The binder covers a mostly helical surface of a BlaI/MecI/CopY family transcriptional regulator. Leucines, phenylalanines and a methionine form its hydrophobic middle, with charged side chains along the edges.

Target sequence: MKEKVLHRLDLEVMKEVWKLGQATVNDVLDNIDRKLAYTTIASTMKSLEKKGFLSYQVVGRTFLYKPLVKESEFSHSMLSNLLERFFDNSAEKLVNTLLEVEQLDATEYERLQQLINNYQPEGETDE

Starting design, a 70-residue minibinder: SYKQDIENAEFLAANTPEKLERKLKRVRKKLAEGEDEEKNKKKEKILKTNIRLSAKIFRAIFAPINRAAQ

Structure prediction before any mutation:
Amino acid sequence: MKEKVLHRLDLEVMKEVWKLGQATVNDVLDNIDRKLAYTTIASTMKSLEKKGFLSYQVVGRTFLYKPLVKESEFSHSMLSNLLERFFDNSAEKLVNTLLEVEQLDATEYERLQQLINNYQPEGETDE
Amino acid sequence: SYKQDIENAEFLAANTPEKLERKLKRVRKKLAEGEDEEKNKKKEKILKTNIRLSAKIFRAIFAPINRAAQ
């Protein structure tokens, strides 16, 4: 992922834009699950555009924002960074930690083995 | 910082199940419409397992992050 840091509000806004596919400031304001000022959302979306996470086009007198970074790409990059920093990019360390702190049922264990055998060394896969 | 790592892990832990739940809802809609019943029943079973497994994986990821933040 790019070296730019996304804070909690940035992440909340990105989540809403990904859910909507494209969004104005009012679209995010109406959908975010806390009450925030229009100007707070507007400045956050402008900042995300400058950071390279959103683009916009002008529709009438309104900015319509679209994500430049797909949700899956962002999530993968964030997870990869955590795995590198805390698990040495080791699927074995992640699996060992998982088995130490959790109990897996037979279905979960079989699914985990399938995911490991198929192609994903990082330990989480959405497919 | 470790605070940012915790916030990032919290985002992933919440957002990943939400994405899988959206996929599951689409599969269940296809099942209600009778579309590819055998294939979609298999997808439903896998998605239900993936949701439970992902929650456990993220809890395992939290353990060393929380320890480092201590």

Binder helix 1 lies against target R8, K15 and the stretch from E71 to F86, while helix 2 runs from target R111 to F86 and F87. All structures are computed, and each effect on binding is a judgement from a predicted interface, not a measurement. Each variant is made from the template, the best design so far, and its mutations carry forward only if it comes out ahead.

F11→M/N50→I comes out far behind in the prediction. Binder F11 had nestled among target L11, K15, W18, F74 and M78, and binder N50 had hydrogen-bonded to target R111. The variant cannot be placed reliably, so the cause could be the lost ring, the lost polar contact or both.

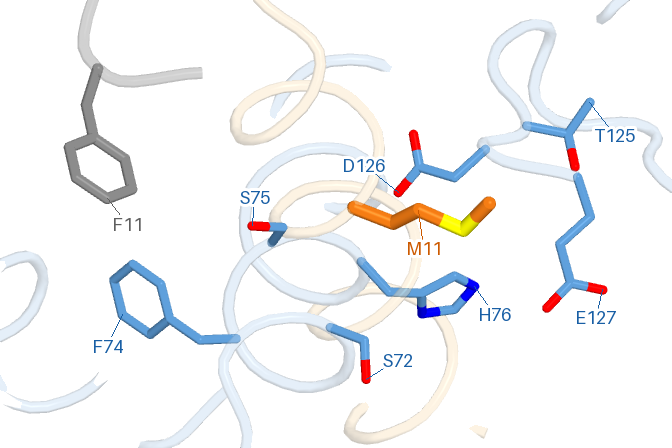
F11→M overlaid on the earlier pose near target F74 and S75, with the old side chain gray, the new one orange and target residues blue. Here and below, any dashes link polar atoms that lie close in one sampled model; only those that persist from model to model count as bonds in the text.

N8→Q/L53→N also falls far behind, with no dependable pose. In the template, N8 touches target M78, and L53 sits against target L104, R111 and L112. A polar amide probably suits those leucines poorly, though the longer side chain at binder position 8 may contribute.

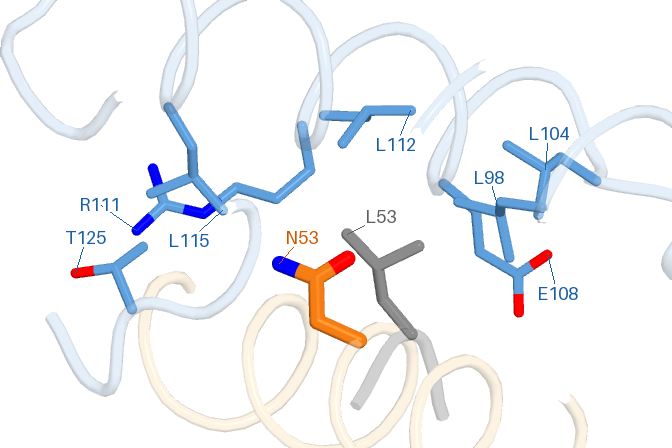
L53→N overlaid on the earlier pose, among target L104, R111 and L112.

D5→V/F58→Y comes out ahead in the prediction and becomes the template. Binder position 5 trades target L82, F86 and a salt bridge with R85 for contact with N89, while binder Y58 settles against target L79, which the phenylalanine only grazed. The pose shifts: binder Y2 and Q4 lose contacts, but I61 gains target L79 and L82, and binder F62 gains target M78. Closer hydrophobic packing by helix 2 may outweigh the losses.

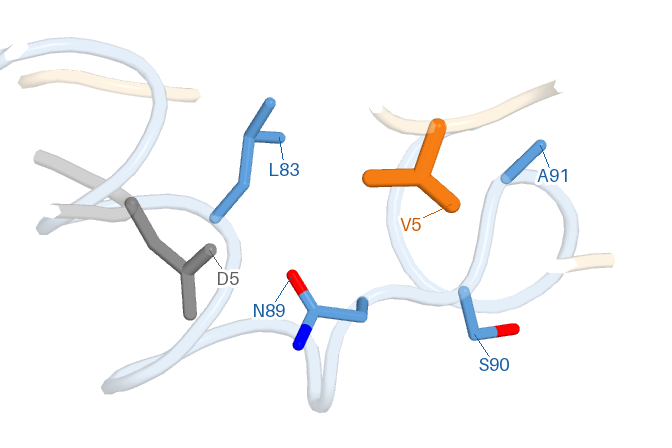
D5→V near target L83 and N89, with the old binder overlaid on the new pose.

The prediction puts N50→D/N66→Y behind. Binder D50 turns a hydrogen bond with target R111 into a salt bridge, while binder Y66 stays against target R8 but loses the asparagine's hydrogen bond. That loss may cost more than the charge pair returns.

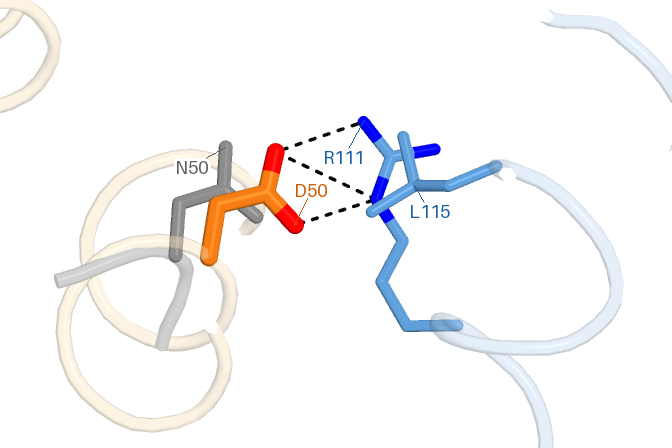
N50→D beside target R111 and L115.

T49→N/Y58→F lands far behind. Binder T49 had rested on target T107 and E108, and binder Y58 on target L79. No trustworthy pose remains to show whether the threonine's shape or the tyrosine's hydroxyl matters more.

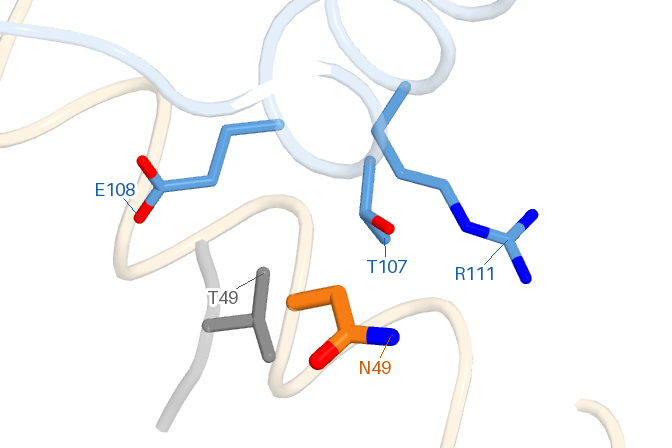
T49→N with target T107, E108 and R111.

With A13→L/N66→Q, the design drops far behind and its placement becomes uncertain. Binder A13 had fitted against target S75 and H76, where leucine may be too bulky. Lengthening binder N66 could also disturb its hydrogen bond to target R8.

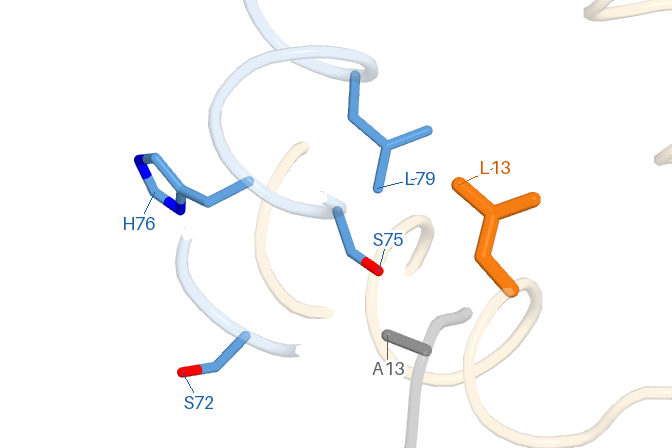
A13→L facing target S72, S75, H76 and L79.

V5→D/P64→G moves ahead in the prediction and is carried forward. The restored D5 regains target L82, F86 and the R85 salt bridge, while binder G64 only brushes target F86, where proline had rested, and F87. The pose shifts to favor helix 1: binder Y2, N8 and F11 gain contacts as Y58 and I61 lose some. Removing a proline may relax helix 2, which could explain why aspartate now fares well at position 5.

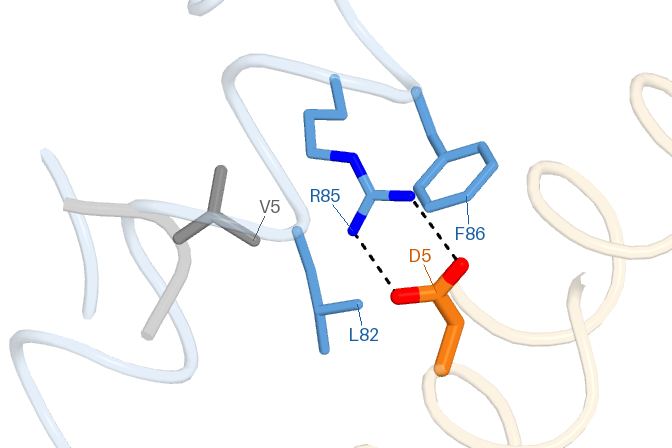
V5→D near target L82, R85 and F86, with the old binder overlaid on the new pose.

K56→M/A68→Y finishes far behind the new template. Binder K56 had formed a salt bridge with target E108 and a hydrogen bond to the Q103 backbone. Methionine touches target L98, E102 and L104 but replaces neither polar interaction. Binder position 68 meets target F86 either way, so the lost lysine is the likelier cause.

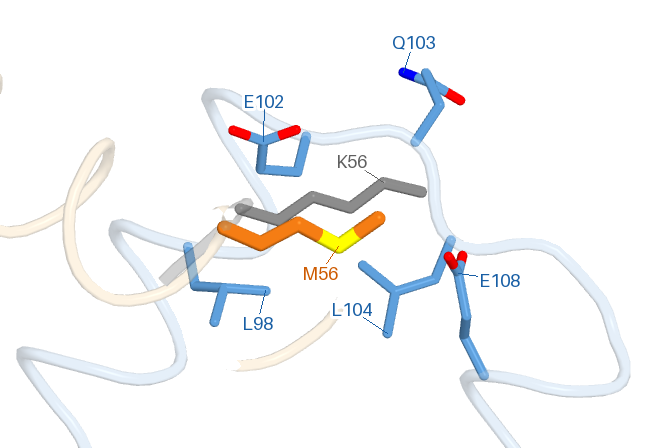
K56→M among target L98, E102, Q103, L104 and E108.

R22→K/G64→P comes out behind. Binder position 22 loses only a glancing contact with target K19. The proline lies against target F86 and F87, but the pose shifts and binder D5 loses target L82 and R85, suggesting that the local gain comes at the expense of helix 1.

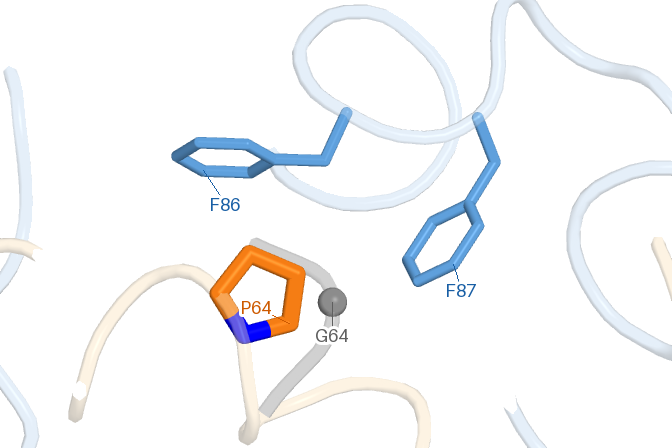
G64→P beside target F86 and F87, with the old binder overlaid on the new pose.

The prediction leaves D5→Y/R67→L far behind. Binder D5 loses its salt bridge to target R85, as does binder R67 to target E100. In the shifted pose, the tyrosine merely skims target L115 and Y119, and binder N8 and F11 lose contacts. The charge pairs plausibly help hold the binder in register.

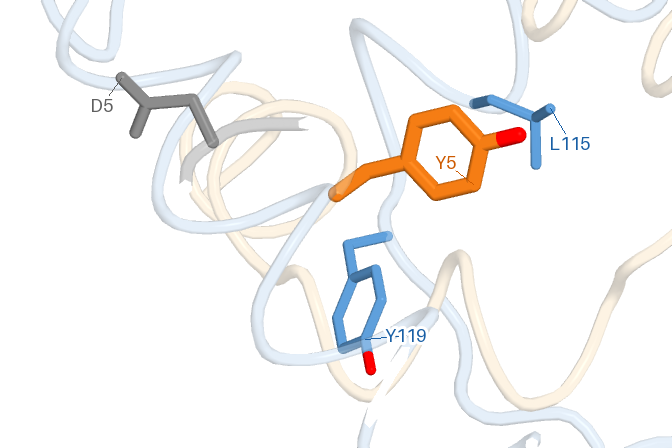
D5→Y near target L115 and Y119, with the old binder overlaid on the new pose.

E18→R/A63→G ends up far behind as well. Binder E18 had paired with target K15, and arginine puts a like charge there, while binder F11 also loses touch with that lysine. Repulsion is a likely explanation. Binder A63 had scarcely reached target T97 and V101, although glycine could weaken its helix.

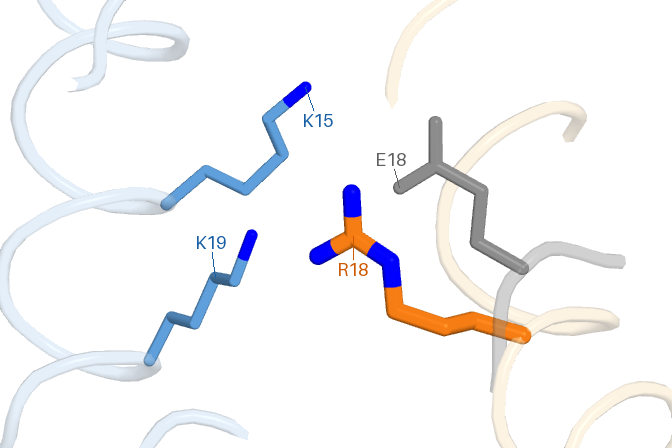
E18→R next to target K15 and K19.

Q4→V/N15→R comes out about level, so the template stands. Valine keeps contact with target V5 but loses the hydrogen bond to the target's L6 backbone. Arginine replaces a hydrogen bond to target E71 with a salt bridge. The changes may cancel, or both may matter little.

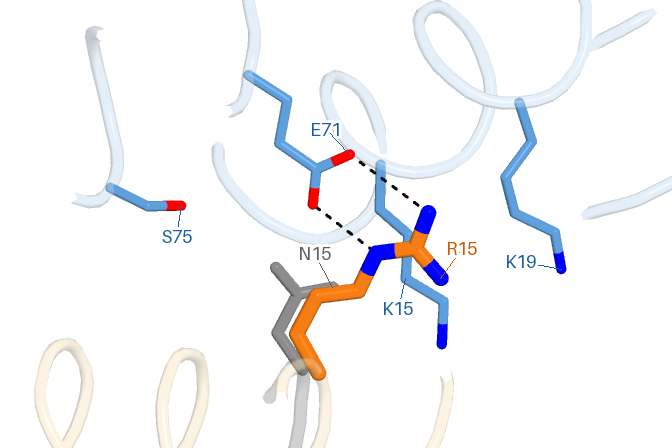
N15→R among target K15, K19, E71 and S75.

L12→V/R22→V trails far behind in the prediction. Binder L12 spans target S75, M78 and L79, whereas the shorter valine reaches only M78. Since binder R22 hardly engages the target in this template, poorer filling at position 12 is the more probable cause.

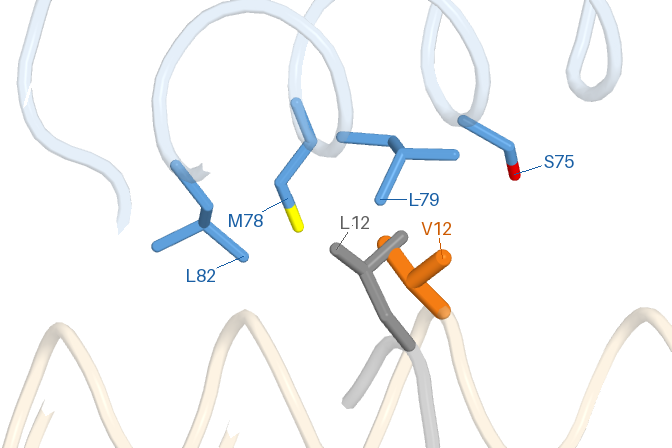
L12→V against target S75, M78, L79 and L82.

F11→K/I65→V comes out far behind and yields no reliable pose. Lysine brings a charge to where binder F11 had met target L11, K15, F74 and M78, and valine shortens a side chain resting on target F86. Both variants that remove F11 fare badly, which suggests the ring matters, though neither tests it alone.

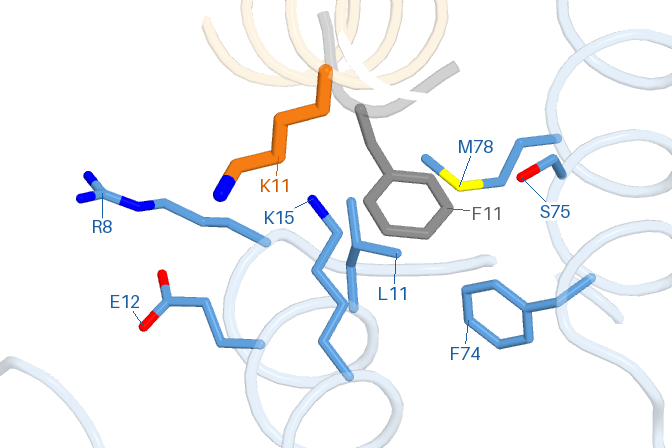
F11→K among target L11, K15, F74 and M78.

N50→D/G64→P falls behind. Binder D50 forms its salt bridge to target R111, and the proline contacts target F86 and F87. Further along, however, binder R67 loses target E100 and binder A68 loses target F86. Both returns to proline lose ground, consistent with a distorted end to helix 2.

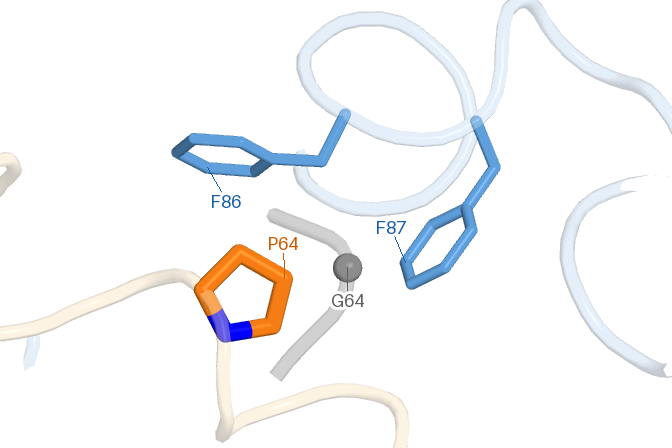
G64→P with target F86 and F87, the old binder superimposed on the new pose.

For T16→F/I61→L, the result is again behind the template. Binder position 16 makes no lasting target contact with either side chain. Leucine at binder position 61 keeps target F87 but exchanges L83 for L82. The contacts do not clearly explain the decline.

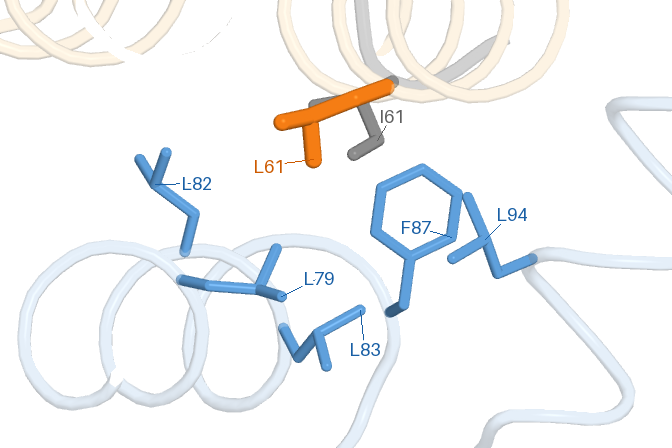
I61→L among target L79, L82, L83, F87 and L94.

N15→T/N50→D comes out ahead in the prediction and becomes the template. Binder T15 gives up the hydrogen bond to target E71 and leans on target K15, while binder D50 pairs with target R111. Binder Q4 and E7 gain hydrogen bonds to target H7 and the R8 backbone, respectively. Because D50 also appears in two variants that fall behind, its salt bridge does not guarantee a gain, and the credit belongs to the pair.

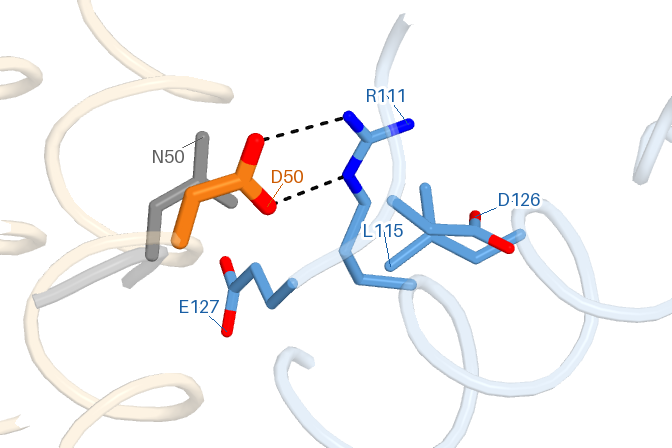
N50→D near target R111, L115, D126 and E127.

Q4→V/I46→T runs about even with the template and is not kept. Valine still touches target V5 but drops the hydrogen bonds to target L6 and H7, and threonine keeps the isoleucine's contact with target R111. Both variants carrying Q4→V finish level, so those hydrogen bonds appear dispensable.

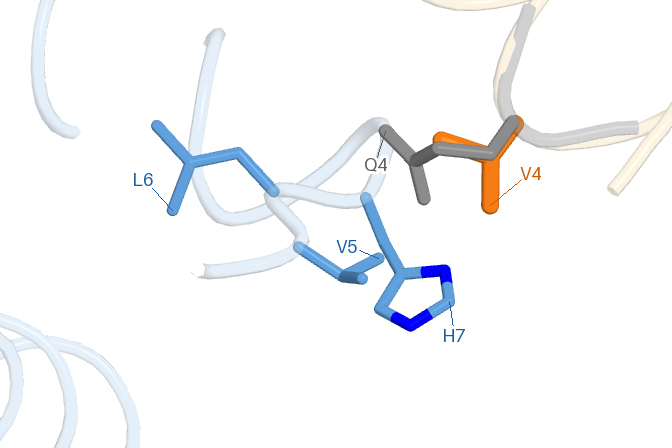
Q4→V beside target V5, L6 and H7.

The best design carries N15→T/N50→D/F58→Y/P64→G. It comes out far ahead of the start in the prediction, with a confidently modelled interface.

Final sequence: SYKQDIENAEFLAATTPEKLERKLKRVRKKLAEGEDEEKNKKKEKILKTDIRLSAKIYRAIFAGINRAAQ

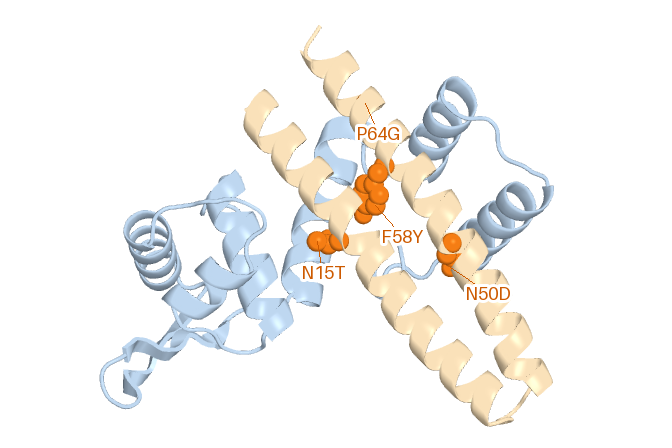
The final complex, with the target pale blue, the binder pale orange and the side chains that differ from the start as orange spheres.

The predictions favor a binder that fills the hydrophobic middle of this surface, though paired mutations leave each position's role an inference. On helix 1, they favor an aromatic F11 against target L11, W18, F74 and M78, and a full-length leucine at position 12 reaching target L79. On helix 2, they favor L53 against target L112, I61 against target L83 and F87, and I65 against target F86.

Around that core, they favor complementary charges: binder D5, E18 and D50 facing target R85, K15 and R111, and binder K56 and R67 facing target E108 and E100. Binder T15, Y58 and G64 each arrive with a predicted gain, A13 and T49 seem worth keeping, and positions 4 and 46 look tolerant. The predictions argue against shrinking the core side chains or making them polar, placing a positive charge at binder position 18, replacing the charged anchors with hydrophobic residues in this pose, and returning proline to position 64.